Tuning a minibinder against an archaeal exosome protein

The target was an exosome protein from Thermoplasmata, possibly just one domain of it.

Target sequence: MKLIHNIIVSIFEKKPDNLDIIYDILHYLLPVDFDKEKIDLSHEEVDGLTGDKIHIIKLKTTKNKHNNLLLSNVFNNLSMEDKKLIMEQRESRLNSEGYFFLRLDKDNLFRKKFVLTDGGNCFHFKIKLAAYPATQEQFMNVLERLFIEMGCSLEK

Starting minibinder: NKKTKKKKEIVKILFKLYEEVEKPWKEEKKKNGGKRVPIPYAKKNDKLEEMILKYVKEIQKEEQ

A model of the two together, with the target as the first chain:
């Protein structure tokens, strides 16, 4: 059963020296051959308010095997405290359109430490849940099923 | 073009707001021992990121 339509991982970066490690982390999160598997990876540049360039890197997965691999790598590496926090905040992290959100601290993730954050210095995960019918109740049911599949207890 | 330039300016403003949106939320998080914070700030920041990505995509499409 497909629980996830797609995942978008987004990173905003001002320092071009960090680009290589960002790509390394994306390959760490999704350890497949991006070319062979045709993974949607993009890099855009926009001018910032101070004249700096802002690099916008986006990884999008749509296939069930990639969605599951990416998300299980995140949950397997999160602390139990952070997993519990995500589950406690599930209602507020889920919007009315069936998107579920989390952020990992960028500096810690550069060191391969998975630390939940609410700040802007992050790898941003936007997860579109596959619910039928598309109601808030069904989005929450799918999310709770997803937590179980990620090895997370719904019991506190 | 003029429409694309306006969208680029909007992205710059959105990114500034994105970087600063955490500031008032940090005080509330600190009072709550770094745990269980009001979520409206987190959802607002997620919407800012969503808007930035949307406008960037539109700019790229228009410049092709």
């Amino acid at each position: 059963m497909k629980l996830i339509h797609n995942i978008i991982v987004s990173i905003f970066e001002k320092k071009p020296d960090n680009l290589d490690i960002i790509y390394d982390i994306l390959h760490y999160l999704l350890p497949v051959d991006f070319d062979k598997e045709k993974i949607d990876l993009s890099h855009e540049e926009v001018d910032g308010l101070t004249g700096d360039k802002i690099h916008i890197i986006k990884l999008k997965t749509t296939k069930n095997k990639h969605n599951n691999l990416l998300l299980s790598n995140v949950f397997n590496n999160l602390s139990m405290e952070d997993k519990k926090l995500i589950m406690e905040q599930r209602e507020s992290r889920l919007n009315s359109e069936g998107y579920f959100f989390l952020r990992l601290d960028k500096d810690n993730l550069f060191r391969k430490k998975f630390v939940l954050t609410d700040g802007g210095n992050c790898f941003h995960f936007k997860i579109k849940l596959a619910a039928y019918p598309a109601t808030q109740e069904q989005f929450m049911n799918v999310l709770e099923r997803l937590f179980i599949e990620m090895g997370c207890s719904l019991e506190k | 073009n003029k429409k694309t330039k306006k969208k680029k300016e909007i992205v710059k403003i959105l990114f500034k707001l994105y970087e600063e949106v955490e500031k008032p939320w940090k005080e509330e998080k600190k009072k709550n021992g770094g745990k269980r914070v009001p979520i409206p700030y987190a959802k607002k920041n997620d919407k800012l990121e969503e808007m930035i990505l949307k406008y960037v995509k539109e700019i790229q499409k228009e410049e092709q």

All structures and binding effects here came from computer predictions of the complex, and none was measured.

Mutant 1. We began with I52L+L53F, in the binder's second helix. I52 had rested against the target's F12, and L53 against its S10 and F12, both on a strand. When we introduced the pair, what we saw was looser predicted binding, so the starting design remained the baseline. The mutant could not be placed on the target with confidence. A differently branched side chain and a bulkier ring may have spoiled the fit, but we could not tell which mattered.

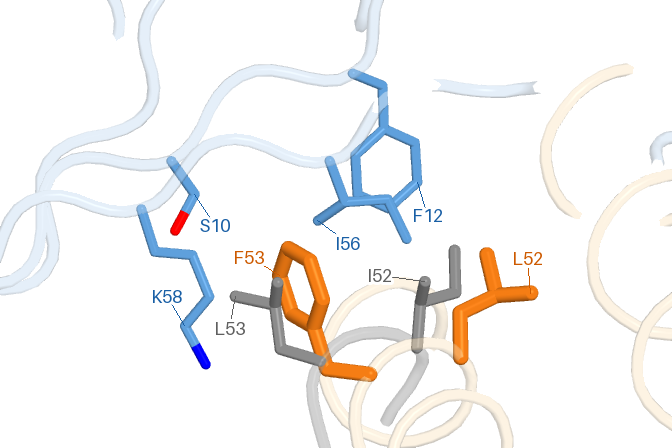
I52L+L53F near target S10, F12, I56 and K58, with old side chains in gray, new ones in orange and target residues in blue. The close-ups each come from a single predicted structure, whose polar contacts are dashed; the discussion ignores those that don't recur across predictions.

Mutant 2. Next came N45L+E50D, in the same helix. N45 had lain against target R103, hydrogen-bonding to it through the binder's backbone, and E50 had formed a salt bridge with target K126. Built from the baseline, this mutant was predicted to be much the stronger binder, and it became the new baseline. L45 packed on target R103 and G119, while D50 kept the salt bridge and also nestled against K126. Binder Y18 gained a hydrogen bond to target R103, and binder E49 lost one to target H124. Extra nonpolar packing and a shorter, less mobile acid could both have helped, though neither was tested alone.

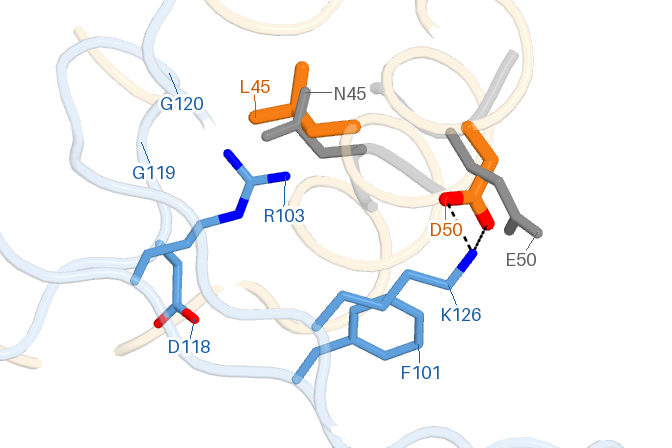
N45L+E50D with target F101, R103, D118, G119, G120 and K126.

Mutant 3. F15N took us to the binder's first helix, where F15 had sat on a hydrophobic patch made of target F12, V46, I54 and I56. The replacement brought a large loss in predicted affinity, and we kept the baseline. No reliable pose emerged. A small, polar amide was probably a poor cover for so greasy a surface.

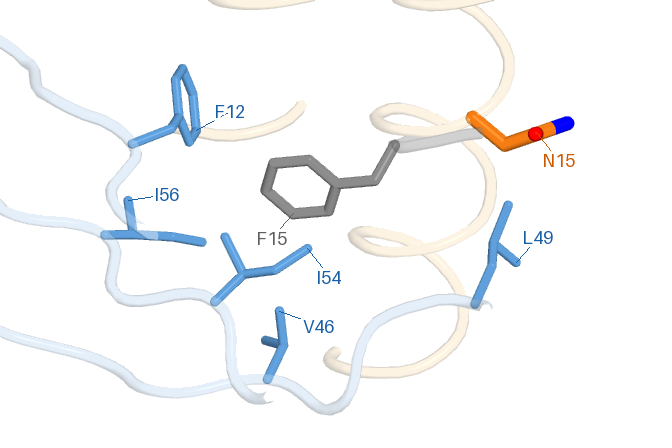
F15N with target F12, V46, L49, I54 and I56.

Mutant 4. V11A+E22R also lay in the first helix. V11 had touched target V46, while E22 had leaned on target G120 and hydrogen-bonded to the backbone of G120 and N121. In this mutant, the modelled hold on the target was far weaker than in the baseline, which stayed. Again the pose was uncertain. Alanine offers less hydrophobic surface than valine, and arginine cannot accept hydrogen bonds as a carboxylate does, so either replacement could have been responsible.

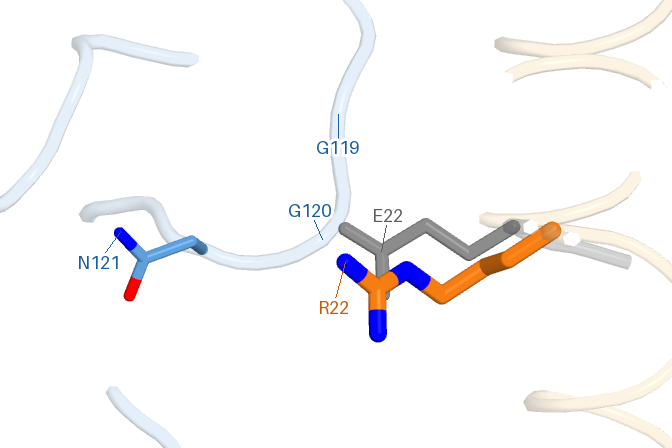
E22R with target G119, G120 and N121.

Mutant 5. F15Y+A42K paired a hydroxyl on the ring at the hydrophobic patch with a new charge in the second helix, where A42 had only grazed target R103 and D118. Computed binding decreased, and neither replacement was kept. Y15 still met target F12 and I54, and reached K14, but left V46 and I56. K42 ended up near the like-charged target R93. Elsewhere, gains such as a salt bridge from binder R36 to target D82 came with the loss of binder L45's packing and binder Q60's hydrogen bond to target E44. A displaced ring, charge repulsion or both might explain the decline.

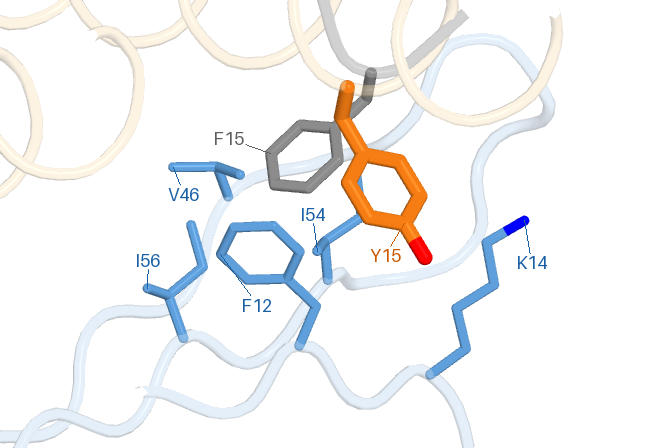
F15Y with target F12, K14, V46, I54 and I56.

Mutant 6. F15M put a flexible, nonpolar chain where the ring had spanned target F12, V46, I54 and I56. Once we introduced it, the prediction was for far looser binding, and the baseline stood. M15 reached only F12 and I54, and binder V56 also lost touch with target I56. Being hydrophobic was apparently not enough here; the breadth and stiffness of the ring seemed to count too.

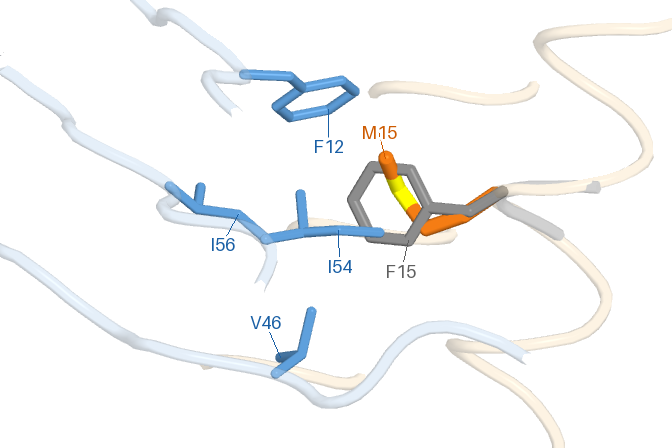
F15M with target F12, V46, I54 and I56.

Mutant 7. E49N shortened and neutralized a side chain in the second helix. E49 had hydrogen-bonded to target S10, packed on F12 and H124, and formed a salt bridge with R103. Set against the baseline it came from, the mutant was the stronger predicted binder, so we carried E49N forward. N49 gave up the salt bridge but kept the other contacts. Binder Y18 picked up a hydrogen bond to the backbone of target G120, and binder L53 settled against target S10. Perhaps a compact amide fitted this spot better, being less costly to shield from water than a charge.

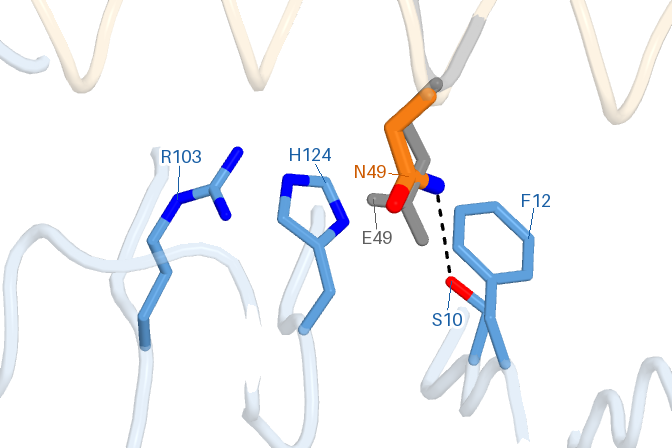
E49N with target S10, F12, R103 and H124.

Mutant 8. E22D trimmed the first-helix acid that had packed on target G120 and bonded to the backbone of G120 and N121. Predicted affinity came out roughly level, and the baseline kept E22. D22 held the hydrogen bond to G120 but lost the packing and the link to N121. This suggested that those extra contacts added little while an acid could still reach the loop.

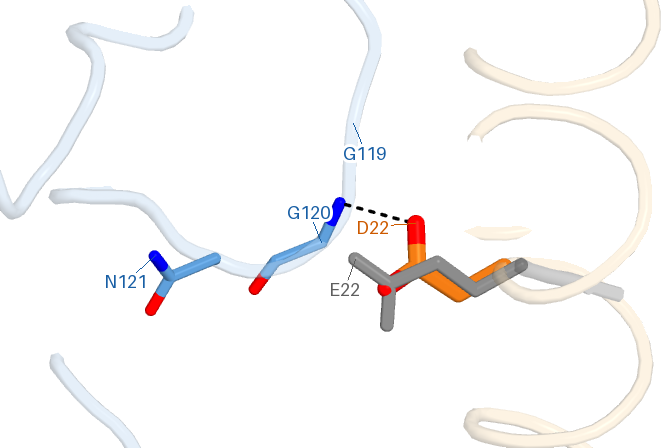
E22D with target G119, G120 and N121.

Mutant 9. L53W placed the largest side chain in the second helix, where leucine had been resting on target S10. Here the computed grip on the target was much weaker than the baseline's, and L53 stayed. Yet W53 hydrogen-bonded to target S10 and packed on S10, F12, I56, I57 and K58. Those contacts alone did not explain the loss. The bulky ring may have disturbed the seating of the helix, which would also fit the earlier pair containing L53F.

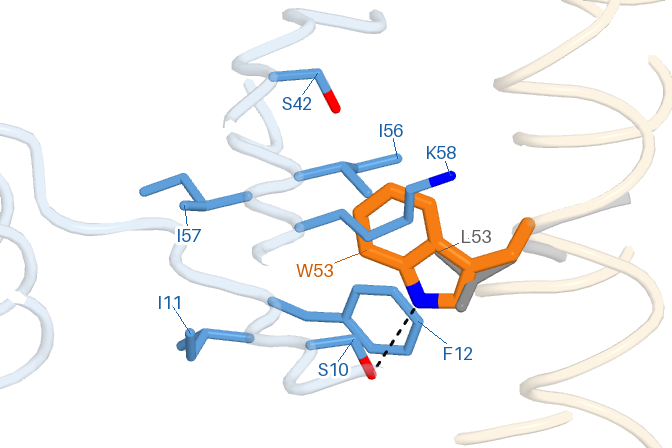
L53W with target S10, I11, F12, S42, I56, I57 and K58.

Mutant 10. With F15L we returned to the ring that covered target F12, V46, I54 and I56. The predicted change in binding was a decrease, so the baseline was unchanged. Like methionine, leucine touched only F12 and I54, and binder V56 again parted from target I56. Leucine was probably too small to bridge the patch.

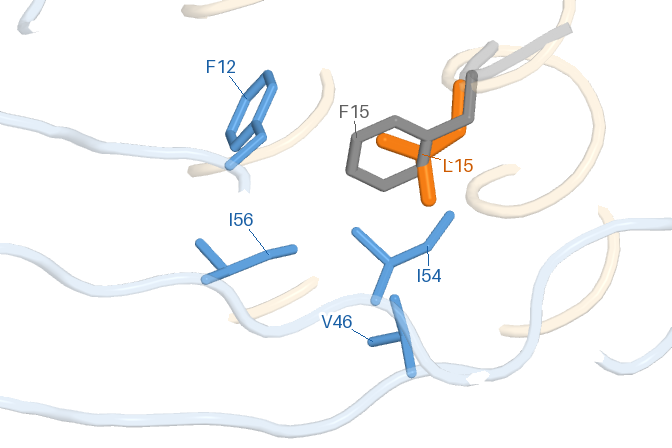
F15L with target F12, V46, I54 and I56.

Mutant 11. F15I set a side chain that branches close to the backbone over that same patch, in place of the ring. On introducing it, we saw looser binding in the model, and F15 stayed. I15 touched only target I54, and the contact between binder V56 and target I56 was lost once more. Incomplete coverage was again the likely cause, although it did not explain why methionine had cost more.

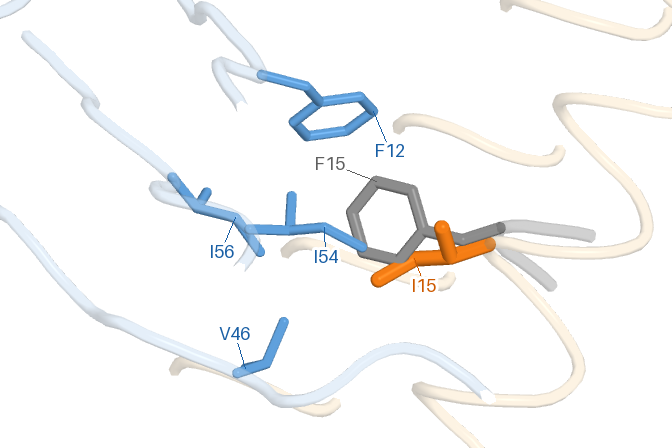
F15I with target F12, V46, I54 and I56.

Mutant 12. P38Q lay in the loop between the binder's helices, where proline had just brushed target D118. Made from the baseline, this mutant was expected to bind neither appreciably better nor worse, and we did not adopt it. Q38 made only glancing contact with target L85, Q89 and D118. The position seemed too peripheral for either side chain to matter much.

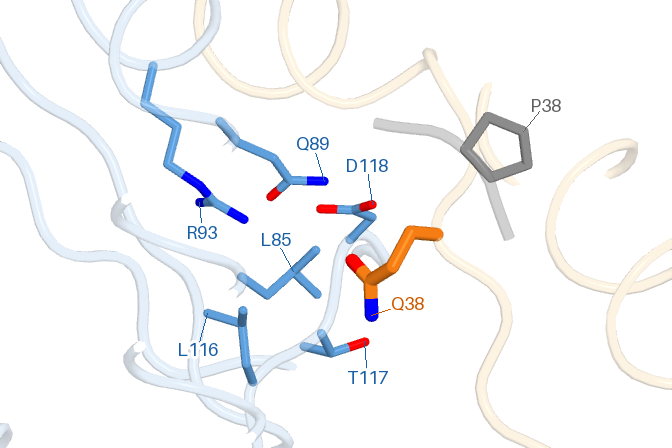
P38Q with target L85, Q89, R93, L116, T117 and D118, the old binder being laid onto the new pose.

Mutant 13. I39L moved a branch point near the start of the second helix, where I39 had packed on Q89 in a target helix. The result was near parity in predicted affinity, leaving the baseline in place. L39 kept Q89 and also reached target S92. Light contact with these polar residues presumably made few demands on shape.

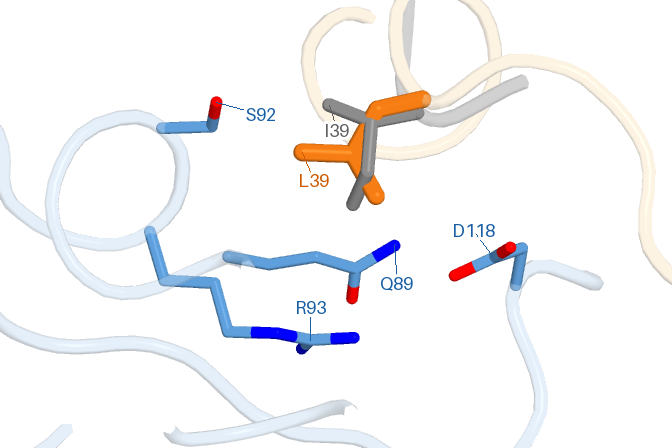
I39L with target Q89, S92, R93 and D118.

Mutant 14. P24G replaced a proline in the first helix that had made no lasting contact with the target. In this mutant, the predicted association was stronger than in the baseline, and it became our new baseline. G24 made no lasting contact either, so the contacts offered no explanation. Proline interrupts a helix's backbone hydrogen bonding, and removing it may have let the helix settle differently, although glycine is itself a poor helix former.

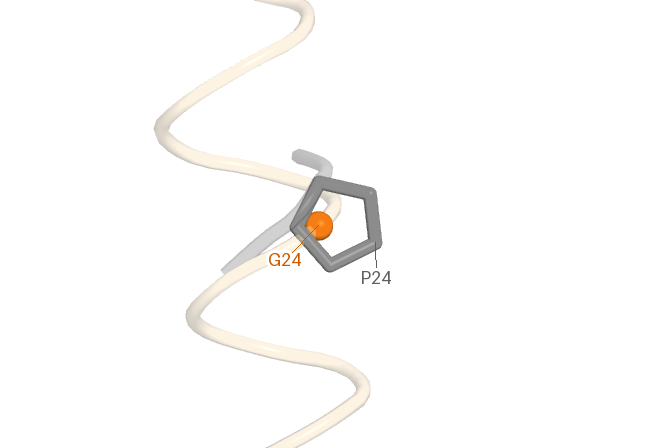
P24G, with no target residue close enough to be drawn.

Mutant 15. L17M+W25R changed two more first-helix positions. L17 had no steady partner on the target, whereas W25 had lain on target D118 and G119. Computed binding showed essentially no change, and the pair was set aside. M17 likewise found no partner. R25 kept the packing and added a salt bridge to D118, while binder E22 shifted its packing from target G120 to G119. The new bridge may have been too exposed to water to add much, though W25R was not tested alone.

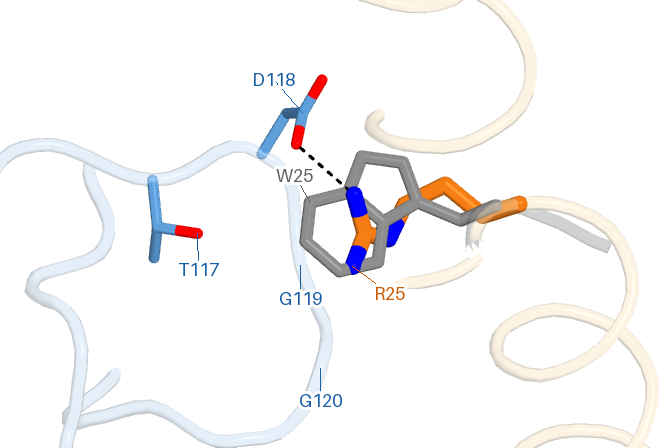
W25R with target T117, D118, G119 and G120.

Mutant 16. K43Q removed a charge from the second helix, where lysine had leaned on target S92. When we introduced it, predicted binding held about steady, and the baseline kept K43. Q43 hydrogen-bonded to the backbone of S92, apparently an even trade for the lysine's packing.

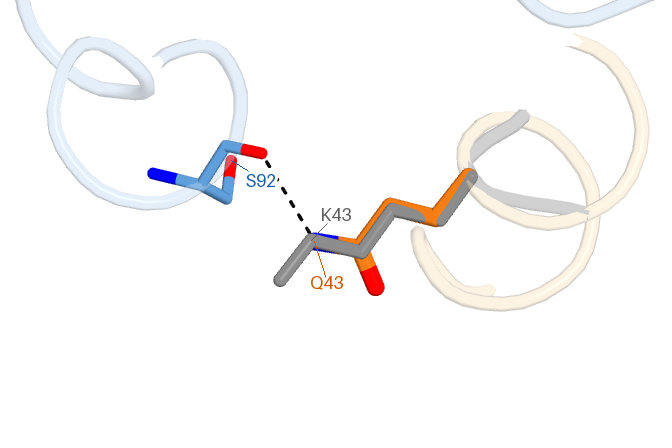
K43Q with target S92.

The best design overall was therefore mutant 14, carrying P24G+N45L+E49N+E50D. It had a confidently modelled interface and was predicted to bind far better than the starting design.

Final minibinder: NKKTKKKKEIVKILFKLYEEVEKGWKEEKKKNGGKRVPIPYAKKLDKLNDMILKYVKEIQKEEQ

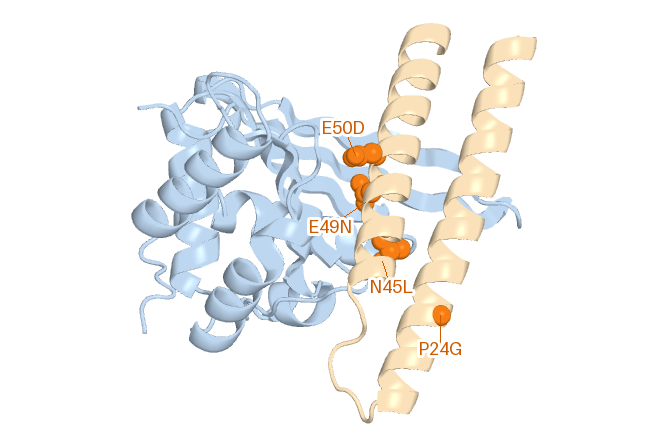
The whole final complex, with the target in pale blue, the binder in pale orange and side chains that differ from the start as orange spheres.

So what did this target want? Most clearly, the predictions favored phenylalanine at binder position 15, spanning target F12, V46, I54 and I56. Binder V11, Y18, I52 and V56 added packing around that patch. Along the second helix, they favored a small neutral amide at 49, beside target S10, F12 and H124, and a modest leucine at 53. They also favored L45 against target R103 and G119 together with D50 against K126, a benefit shown only for the pair. Binder D46, never varied, bridged to target R103. Either acid served at 22, facing the target's G120 loop, and glycine beat proline at 24. Positions 17, 25, 38, 39 and 43 tolerated the replacements tried.

The predictions argued against smaller or polar side chains at 15 and against tryptophan at 53, however much it touched. The pairs I52L+L53F, V11A+E22R and F15Y+A42K were also disfavored, without our learning which partner was to blame. Throughout, an added contact was no guarantee of tighter predicted binding, and a good fit on the target's strands appeared to matter more.